Substitutions in a minibinder against a Nostoc surface-adhesin protein E-like domain

The target is the surface-adhesin protein E-like domain-containing protein from Nostoc.

Target sequence: MIKKLIALSILPSTVCLPVNAQIASQWIPVAKGVQGEIFSIDKNSIQPSGSAYGFWVHIDHTQGNISATRMYMAADCGTDAIQYAWIIEANQSGQVTKNEQLNMPAMQAQSGTVNSQLVNAVCTGFSTDPQLAALTRRAQTNAEAITKAMQSAANMYK

Starting binder sequence: MSREEARRRLLDEIDRNLQEFADLLTEISRRVRETNDEQIRRTLQQLADRFVAQLRQFARETGLQVIFDDDDGRVYFVDPDGRITIRFRFER

Backbone model:
């Protein structure tokens, strides 16, 4: 079976967005895009989703017709993968011009990218201790590697 | 390489990786206690619980017996002949 099918999706193909109407947002800036965009995660929106976490990201743009983007994303802390599941865009007048589900596959969060910073922030609980954060990420990816090695070994017992 | 040799090498790799993981959890636990980082503490607990479930599933799928030895803090996988296949320490 192609390994990429497992890595291509973190969320089901039909996304049901969480309903948290009574919890105020807590936006934490976590990354800056190459054009100066500010990426913030709503810490209060983080929820378990299978083997991963789902969360809202707000993007403040510095250029163009779009003033803000919000995306619902999922991050798999063991595989270092991220999936964009929903997008909302607003123009400079504050009007919502896009609000739709995305049908994109999960992708690897490449080192040194915004995606990697988003995954690390969610998976380490926004830790400000770099050594503890790095140890935690190592444990998460090591556990995933062990799971895969155990699956391979189990096949040899059959 | 023979099938038995390939299986032995894979189990040795798993054994080494399990020990590294246990060592990482021990160090993270020590550091979390010192800093009182509640969210990482919850993440660590969830990871450990998931991991134990995966160990038990591996035992079911292979017919190995998994033993958690509380006295020495070790986890063993034992084959039907009584041989220890995987051994590592896992403390909280």
């Amino acid at each position: 079976m192609i390994k990429k099918l497992i890595a291509l999706s973190i969320l089901p193909s039909t996304v049901c967005l969480p309903v948290n109407a009574q919890i105020a947002s807590q936006w934490i800036p976590v990354a800056k895009g190459v054009q100066g965009e500010i990426f913030s995660i709503d810490k209060n929106s983080i929820q378990p989703s299978g083997s991963a976490y789902g969360f809202w990201v707000h993007i403040d743009h510095t250029q163009g017709n779009i003033s803000a983007t919000r995306m619902y994303m999922a991050a798999d802390c063991g595989t270092d993968a991220i999936q964009y599941a929903w997008i909302i865009e607003a123009n400079q007048s504050g009007q919502v011009t896009k609000n739709e589900q995305l049908n994109m596959p999960a992708m690897q969060a490449q080192s040194g990218t915004v995606n990697s910073q988003l995954v690390n922030a969610v998976c380490t609980g926004f830790s400000t201790d770099p050594q503890l954060a790095a140890l935690t990420r190592r444990a998460q990816t090591n556990a995933e590697a062990i799971t895969k090695a155990m699956q391979s070994a189990a096949n040899m017992y059959k | 390489m023979s099938r038995e040799e390939a299986r032995r090498r894979l189990l040795d790799e798993i054994d080494r990786n399990l020990q590294e993981f246990a060592d990482l959890l021990t160090e993270i636990s020590r550091r979390v206690r010192e800093t009182n980082d509640e969210q990482i503490r919850r993440t660590l607990q969830q990871l450990a619980d998931r991991f134990v479930a995966q160990l038990r599933q591996f035992a079911r799928e292979t017919g190995l017996q998994v033993i958690f030895d509380d006295d020495d803090g070790r986890v063993y996988f034992v084959d039907p002949d009584g041989r220890i296949t995987i051994r590592f320490r896992f403390e909280r």

Every effect described here rests on how a structure prediction model rates the interface, so structures and outcomes alike are computed rather than measured.

The first mutant carries L10Q in the binder's helix 1 and F51L in helix 2, and predicted binding is greatly reduced relative to the start. Binder Leu10 lies against target Ser152 and Ala153, whereas the polar glutamine meets Ser152 and Met156. Binder position 51 moves from target Ile146 to Ala139. The whole binder shifts, and its Phe21 leaves target Ala139 and Ala143, which may account for part of the loss. The start remains the running best.

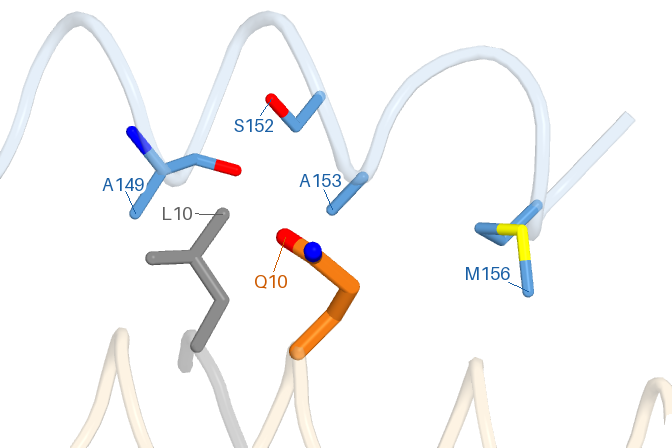
L10Q near target Ser152, Ala153 and Met156, with the old binder laid onto the new pose, the old side chain gray, the new one orange and target residues blue. Throughout, dashed lines are the polar contacts of just the one model drawn; a bond that most other predictions lack is treated as absent in the text.

With E20M and E61Y, the modelled interface deteriorates. Binder Glu20 forms a salt bridge with target Arg138, which uncharged methionine cannot make; it rests on target Asn142 instead. Binder Tyr61 only grazes target Ala154, against which the glutamate packs.

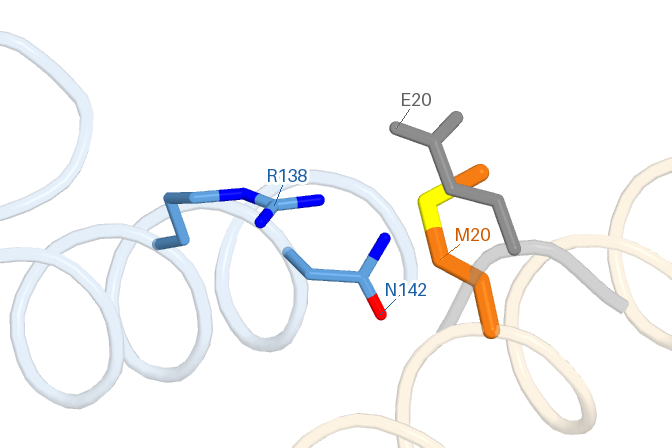
E20M beside target Arg138 and Asn142.

Combining I28L with T85Y leaves predicted binding essentially unchanged. Binder Leu28 keeps target Leu135 and exchanges Leu132 for Thr136, so a similarly sized hydrophobic side chain appears acceptable. Position 85, on a binder strand, has no consistent target contact in either form.

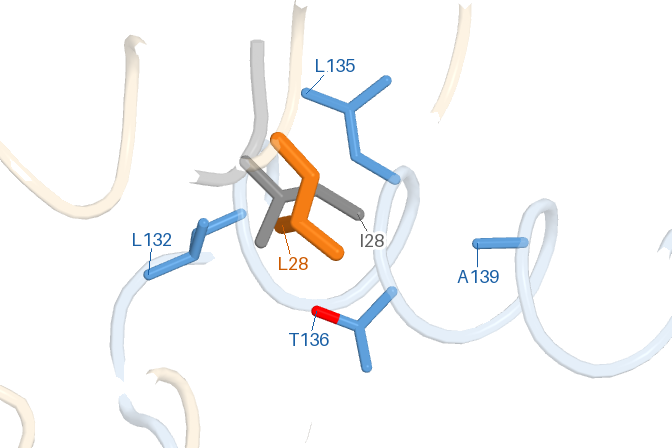
I28L among target Leu132, Leu135 and Thr136.

The helix 2 substitutions I40T and L47W reduce predicted binding. Binder Ile40 sits against target Thr124, Ser127 and Leu132, which the smaller, more polar threonine hardly reaches. The binder's bulky Trp47 keeps target Gln140 but trades Ala139 for Tyr53 and Thr136, and binder Gln46 loses its hydrogen bond to that tyrosine.

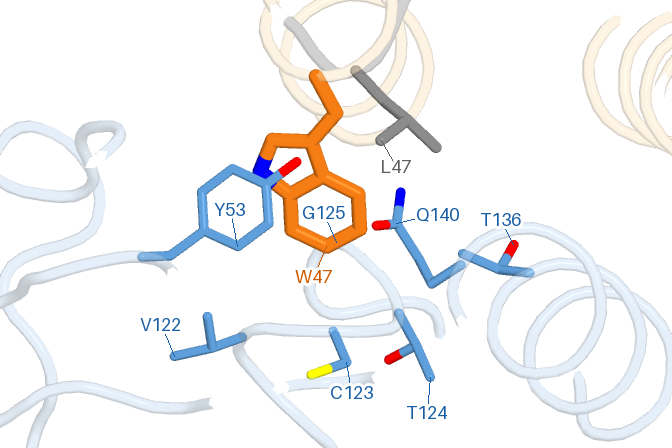
L47W near target Tyr53, Thr136 and Gln140, with the old binder laid onto the new pose.

For the R7F and F51I mutant, predicted binding is about the same. Binder Phe7 retains the arginine's contacts with target Met156 and Tyr157 and adds Ala153, while binder position 51 moves from target Ile146 to Ala139. A gain at one site could be masking a loss at the other.

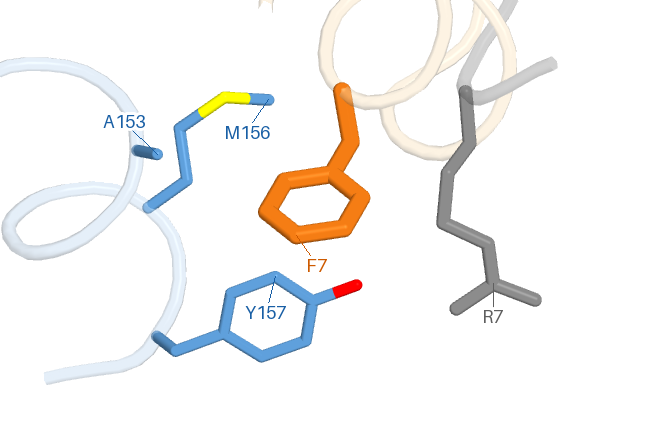
R7F beside target Ala153, Met156 and Tyr157.

D37P with F58A sharply reduces predicted binding, and the binder can no longer be placed reliably. Alanine removes the ring with which binder Phe58 covers target Met150, Ala153 and Ala154. Proline may also constrain the binder loop where Asp37 brushes target Ser127 and Leu132.

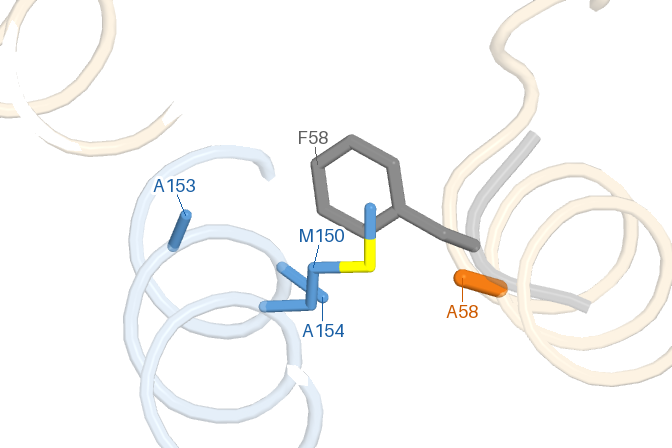
F58A laid onto the earlier pose, with target Met150, Ala153 and Ala154.

When L10F accompanies F21P, the modelled interface deteriorates severely, leaving no dependable pose. In the running best, Phe21 lies across target Ala139, Asn142, Ala143 and Ile146; proline removes that broad surface and probably distorts helix 1. The effect of a larger residue at binder position 10, facing target Ser152 and Ala153, cannot be separated.

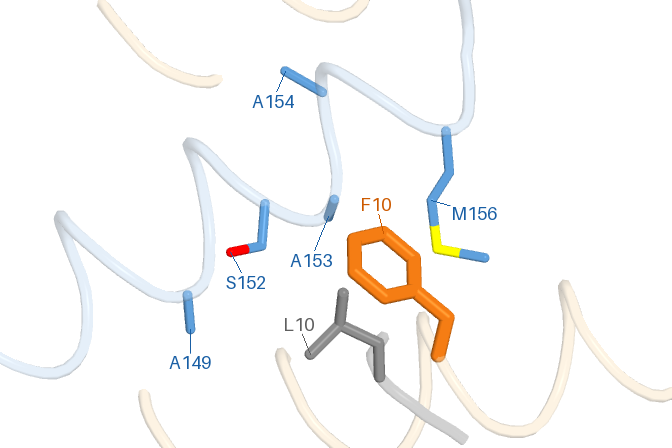
L10F laid onto the earlier pose, near target Ser152, Ala153 and Met156.

D37S and E61D greatly reduce predicted binding, and the binder's placement becomes uncertain. Its Asp37 only skims the target, and its Glu61 rests on target Ala154. Aspartate is shorter than glutamate and less favorable in a helix, but these modest contacts do not explain so large an effect.

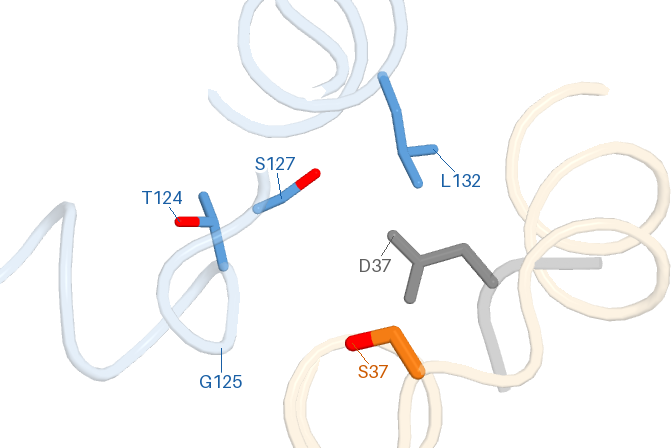
D37S near target Gly125, Ser127 and Leu132.

Pairing L10Q with R31N strongly reduces predicted binding. Binder Gln10 has no lasting contact in place of the leucine's packing. The binder's short Asn31 meets target Leu132 and Leu135 but lacks the arginine's hydrogen bond to Gln131. Binder Asn17 and Leu18 also leave target Ile146, suggesting a disturbance along helix 1.

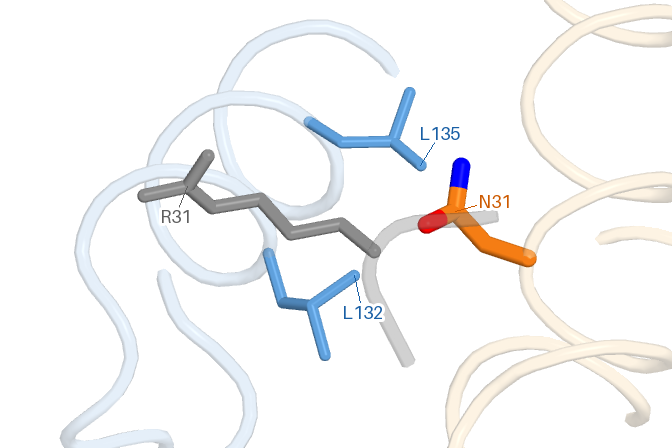
R31N beside target Leu132 and Leu135, with the old binder laid onto the new pose.

In the R31F and I40L mutant, the modelled interface deteriorates markedly. Binder Phe31 lies on target Leu132 and Leu135, but its ring cannot replace the hydrogen bond to Gln131. Binder Leu40 keeps target Leu132 while losing Thr124 and Ser127.

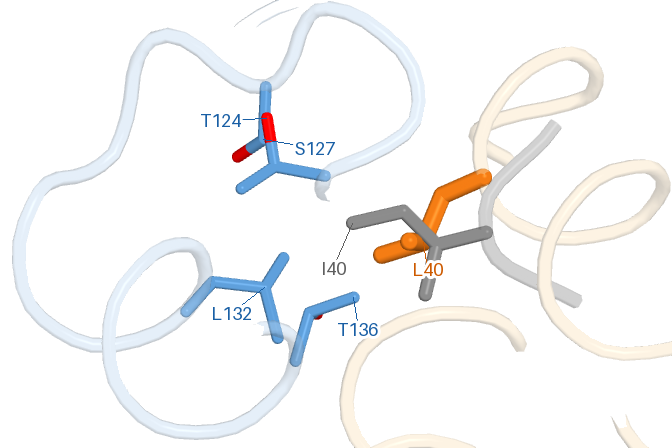
I40L with target Thr124, Ser127, Leu132 and Thr136.

F58L and L64I together bring a large reduction in predicted binding. Binder Leu58 stays on target Met150 but exchanges Ala153 and Ala154 for Thr147 and Gln151. Binder loop position 64 goes from brushing target Tyr157 to resting against Met150. Preserving hydrophobic character alone seems insufficient here.

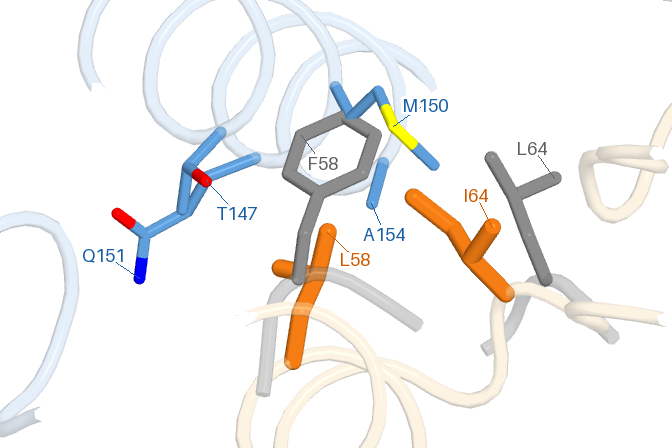
F58L and L64I near target Thr147, Met150 and Gln151, with the old binder laid onto the new pose.

The mutant bearing R7Y and F51L shows reduced predicted binding. Like phenylalanine, binder Tyr7 keeps target Met156 and Tyr157 and adds Ala153, while binder Leu51 again leaves target Ile146 for Ala139. As in the first mutant, the pose changes and binder Phe21 loses target Ala139 and Ala143, which may outweigh the added contact.

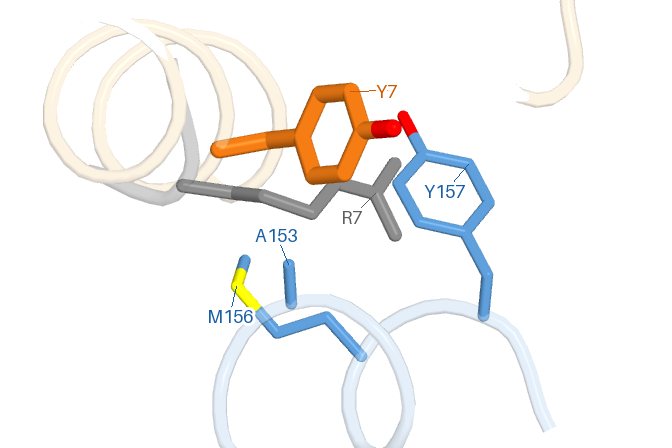
R7Y beside target Ala153, Met156 and Tyr157, with the old binder laid onto the new pose.

With R31K and F58W, predicted binding is greatly reduced. Binder Lys31 keeps the positive charge, yet loses the hydrogen bond to target Gln131 and moves to Leu135. Binder Trp58 retains only target Met150. Both smaller and larger replacements for binder Phe58 thus accompany heavy losses, suggesting a need for its shape, although none is tested alone.

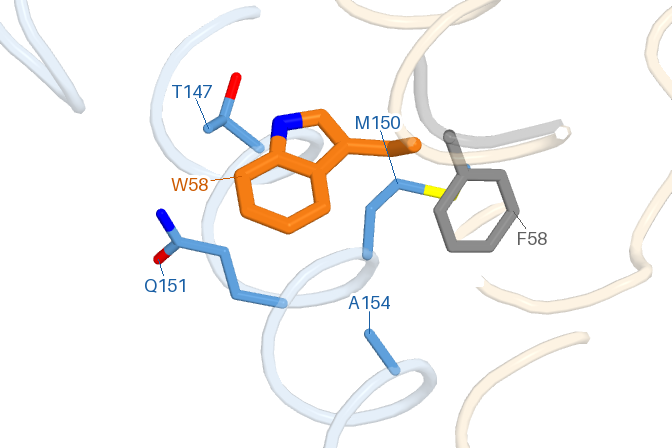
F58W near target Met150 and Ala154, with the old binder laid onto the new pose.

When I40L is joined by T43I, the modelled interface improves. Binder Leu40 holds target Thr124 and Leu132 and exchanges Ser127 for Thr136. One helical turn along, binder Thr43 only skims target Tyr53, Cys123 and Gln140, whereas the larger, nonpolar isoleucine settles against Thr124. The pair plausibly fills this region better, and the earlier loss with I40L therefore seems to depend on its partner substitution. This mutant becomes the running best, carrying both substitutions forward.

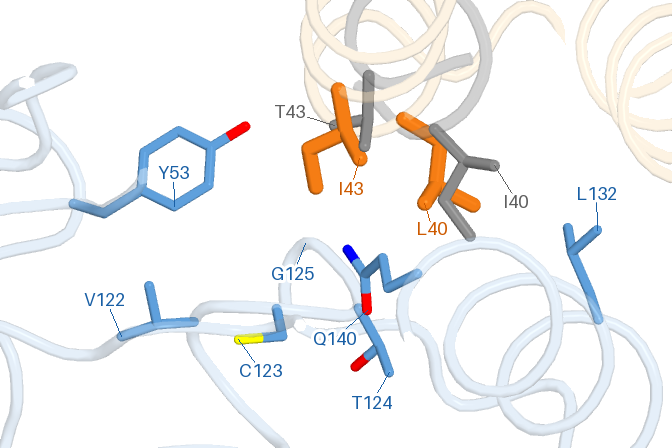
I40L and T43I among target Tyr53, Thr124, Leu132 and Gln140.

Adding R7L and Q54K improves predicted binding further. Binder Leu7 keeps target Met156 and Tyr157 and gains Ala153, a largely nonpolar patch that may suit leucine better than charged arginine. Binder Lys54 retains target Thr147 but loses the glutamine's contact with Met150. Elsewhere, binder Leu10 gains target Ala149, and binder Phe51 gains target Ala143. Neither substitution can be credited alone, and both enter the running best.

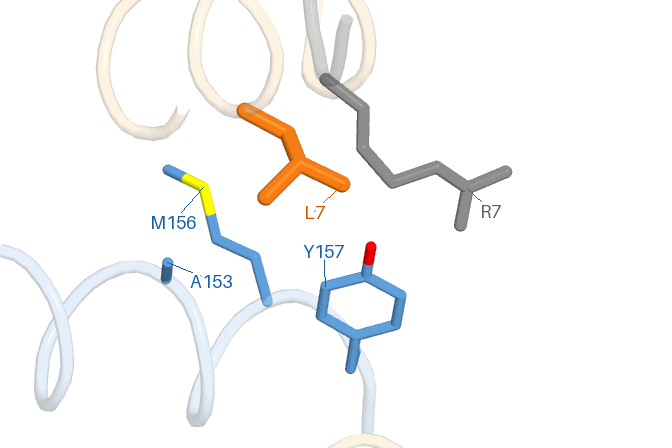
R7L beside target Ala153, Met156 and Tyr157.

On this background, L10Q with D37N leaves predicted binding about the same. Binder Gln10 keeps target Ala153 and gives up the leucine's other packing, but hydrogen-bonds to the backbone of target Ala149. Binder Asn37 bonds to the backbone of target Gly125, where the aspartate now has no consistent contact. These polar interactions may offset the lost packing. Neither substitution is kept.

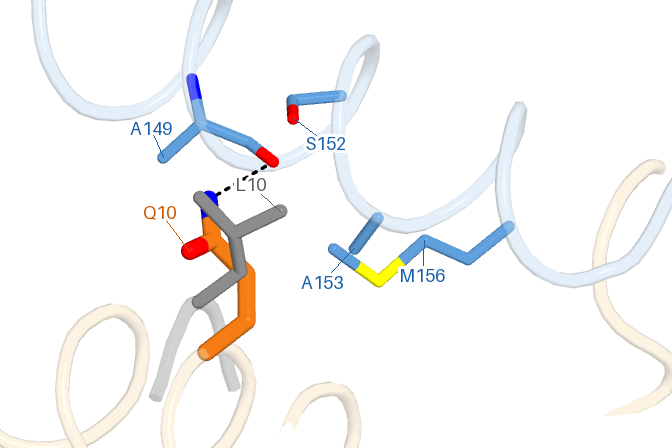
L10Q among target Ala149, Ser152, Ala153 and Met156.

With F51L and E61M, predicted binding is essentially unchanged, and the running best stands. Binder Met61 rests on target Ala154 as the glutamate does. Binder Leu51 loses target Ala143 but this time stays on Ile146, so its effect appears to depend on the surrounding sequence.

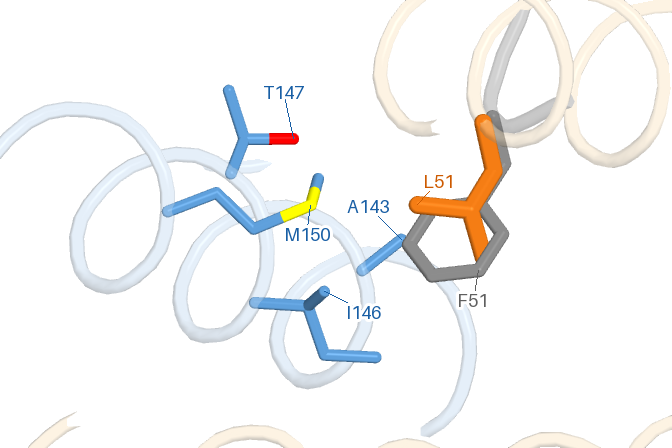
F51L near target Ala143, Ile146, Thr147 and Met150.

The best design overall carries R7L, I40L, T43I and Q54K. Its predicted binding is improved over the start, and its interface is modelled with confidence.

Final binder sequence: MSREEALRRLLDEIDRNLQEFADLLTEISRRVRETNDEQLRRILQQLADRFVAKLRQFARETGLQVIFDDDDGRVYFVDPDGRITIRFRFER

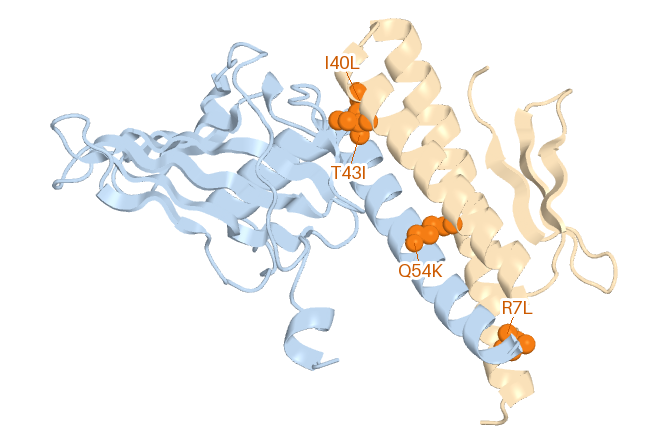
The final complex, with the target pale blue, the binder pale orange and the side chains that differ from the start as orange spheres.

The predictions favor two binder helices presenting a hydrophobic face to the target helix running from Gln131 to Tyr157. At the center, binder Phe21 and Phe51 cover target Ala143 and Ile146, and binder Phe58 covers target Met150, Ala153 and Ala154. Aliphatic side chains suit both ends: binder Leu7 and Leu10 near target Ala153 and Met156, and binder Leu40 and Ile43 against target Thr124. The favored polar contacts are binder Glu20 with target Arg138, binder Arg31 with target Gln131, and binder Gln46 with target Tyr53. Because the substitutions come in pairs, advice on single positions is inferred, but the predictions argue against replacing binder Phe58 or Arg31, placing proline at 21, removing the charge at 20, or combining a small polar residue at 40 with a bulky one at 47.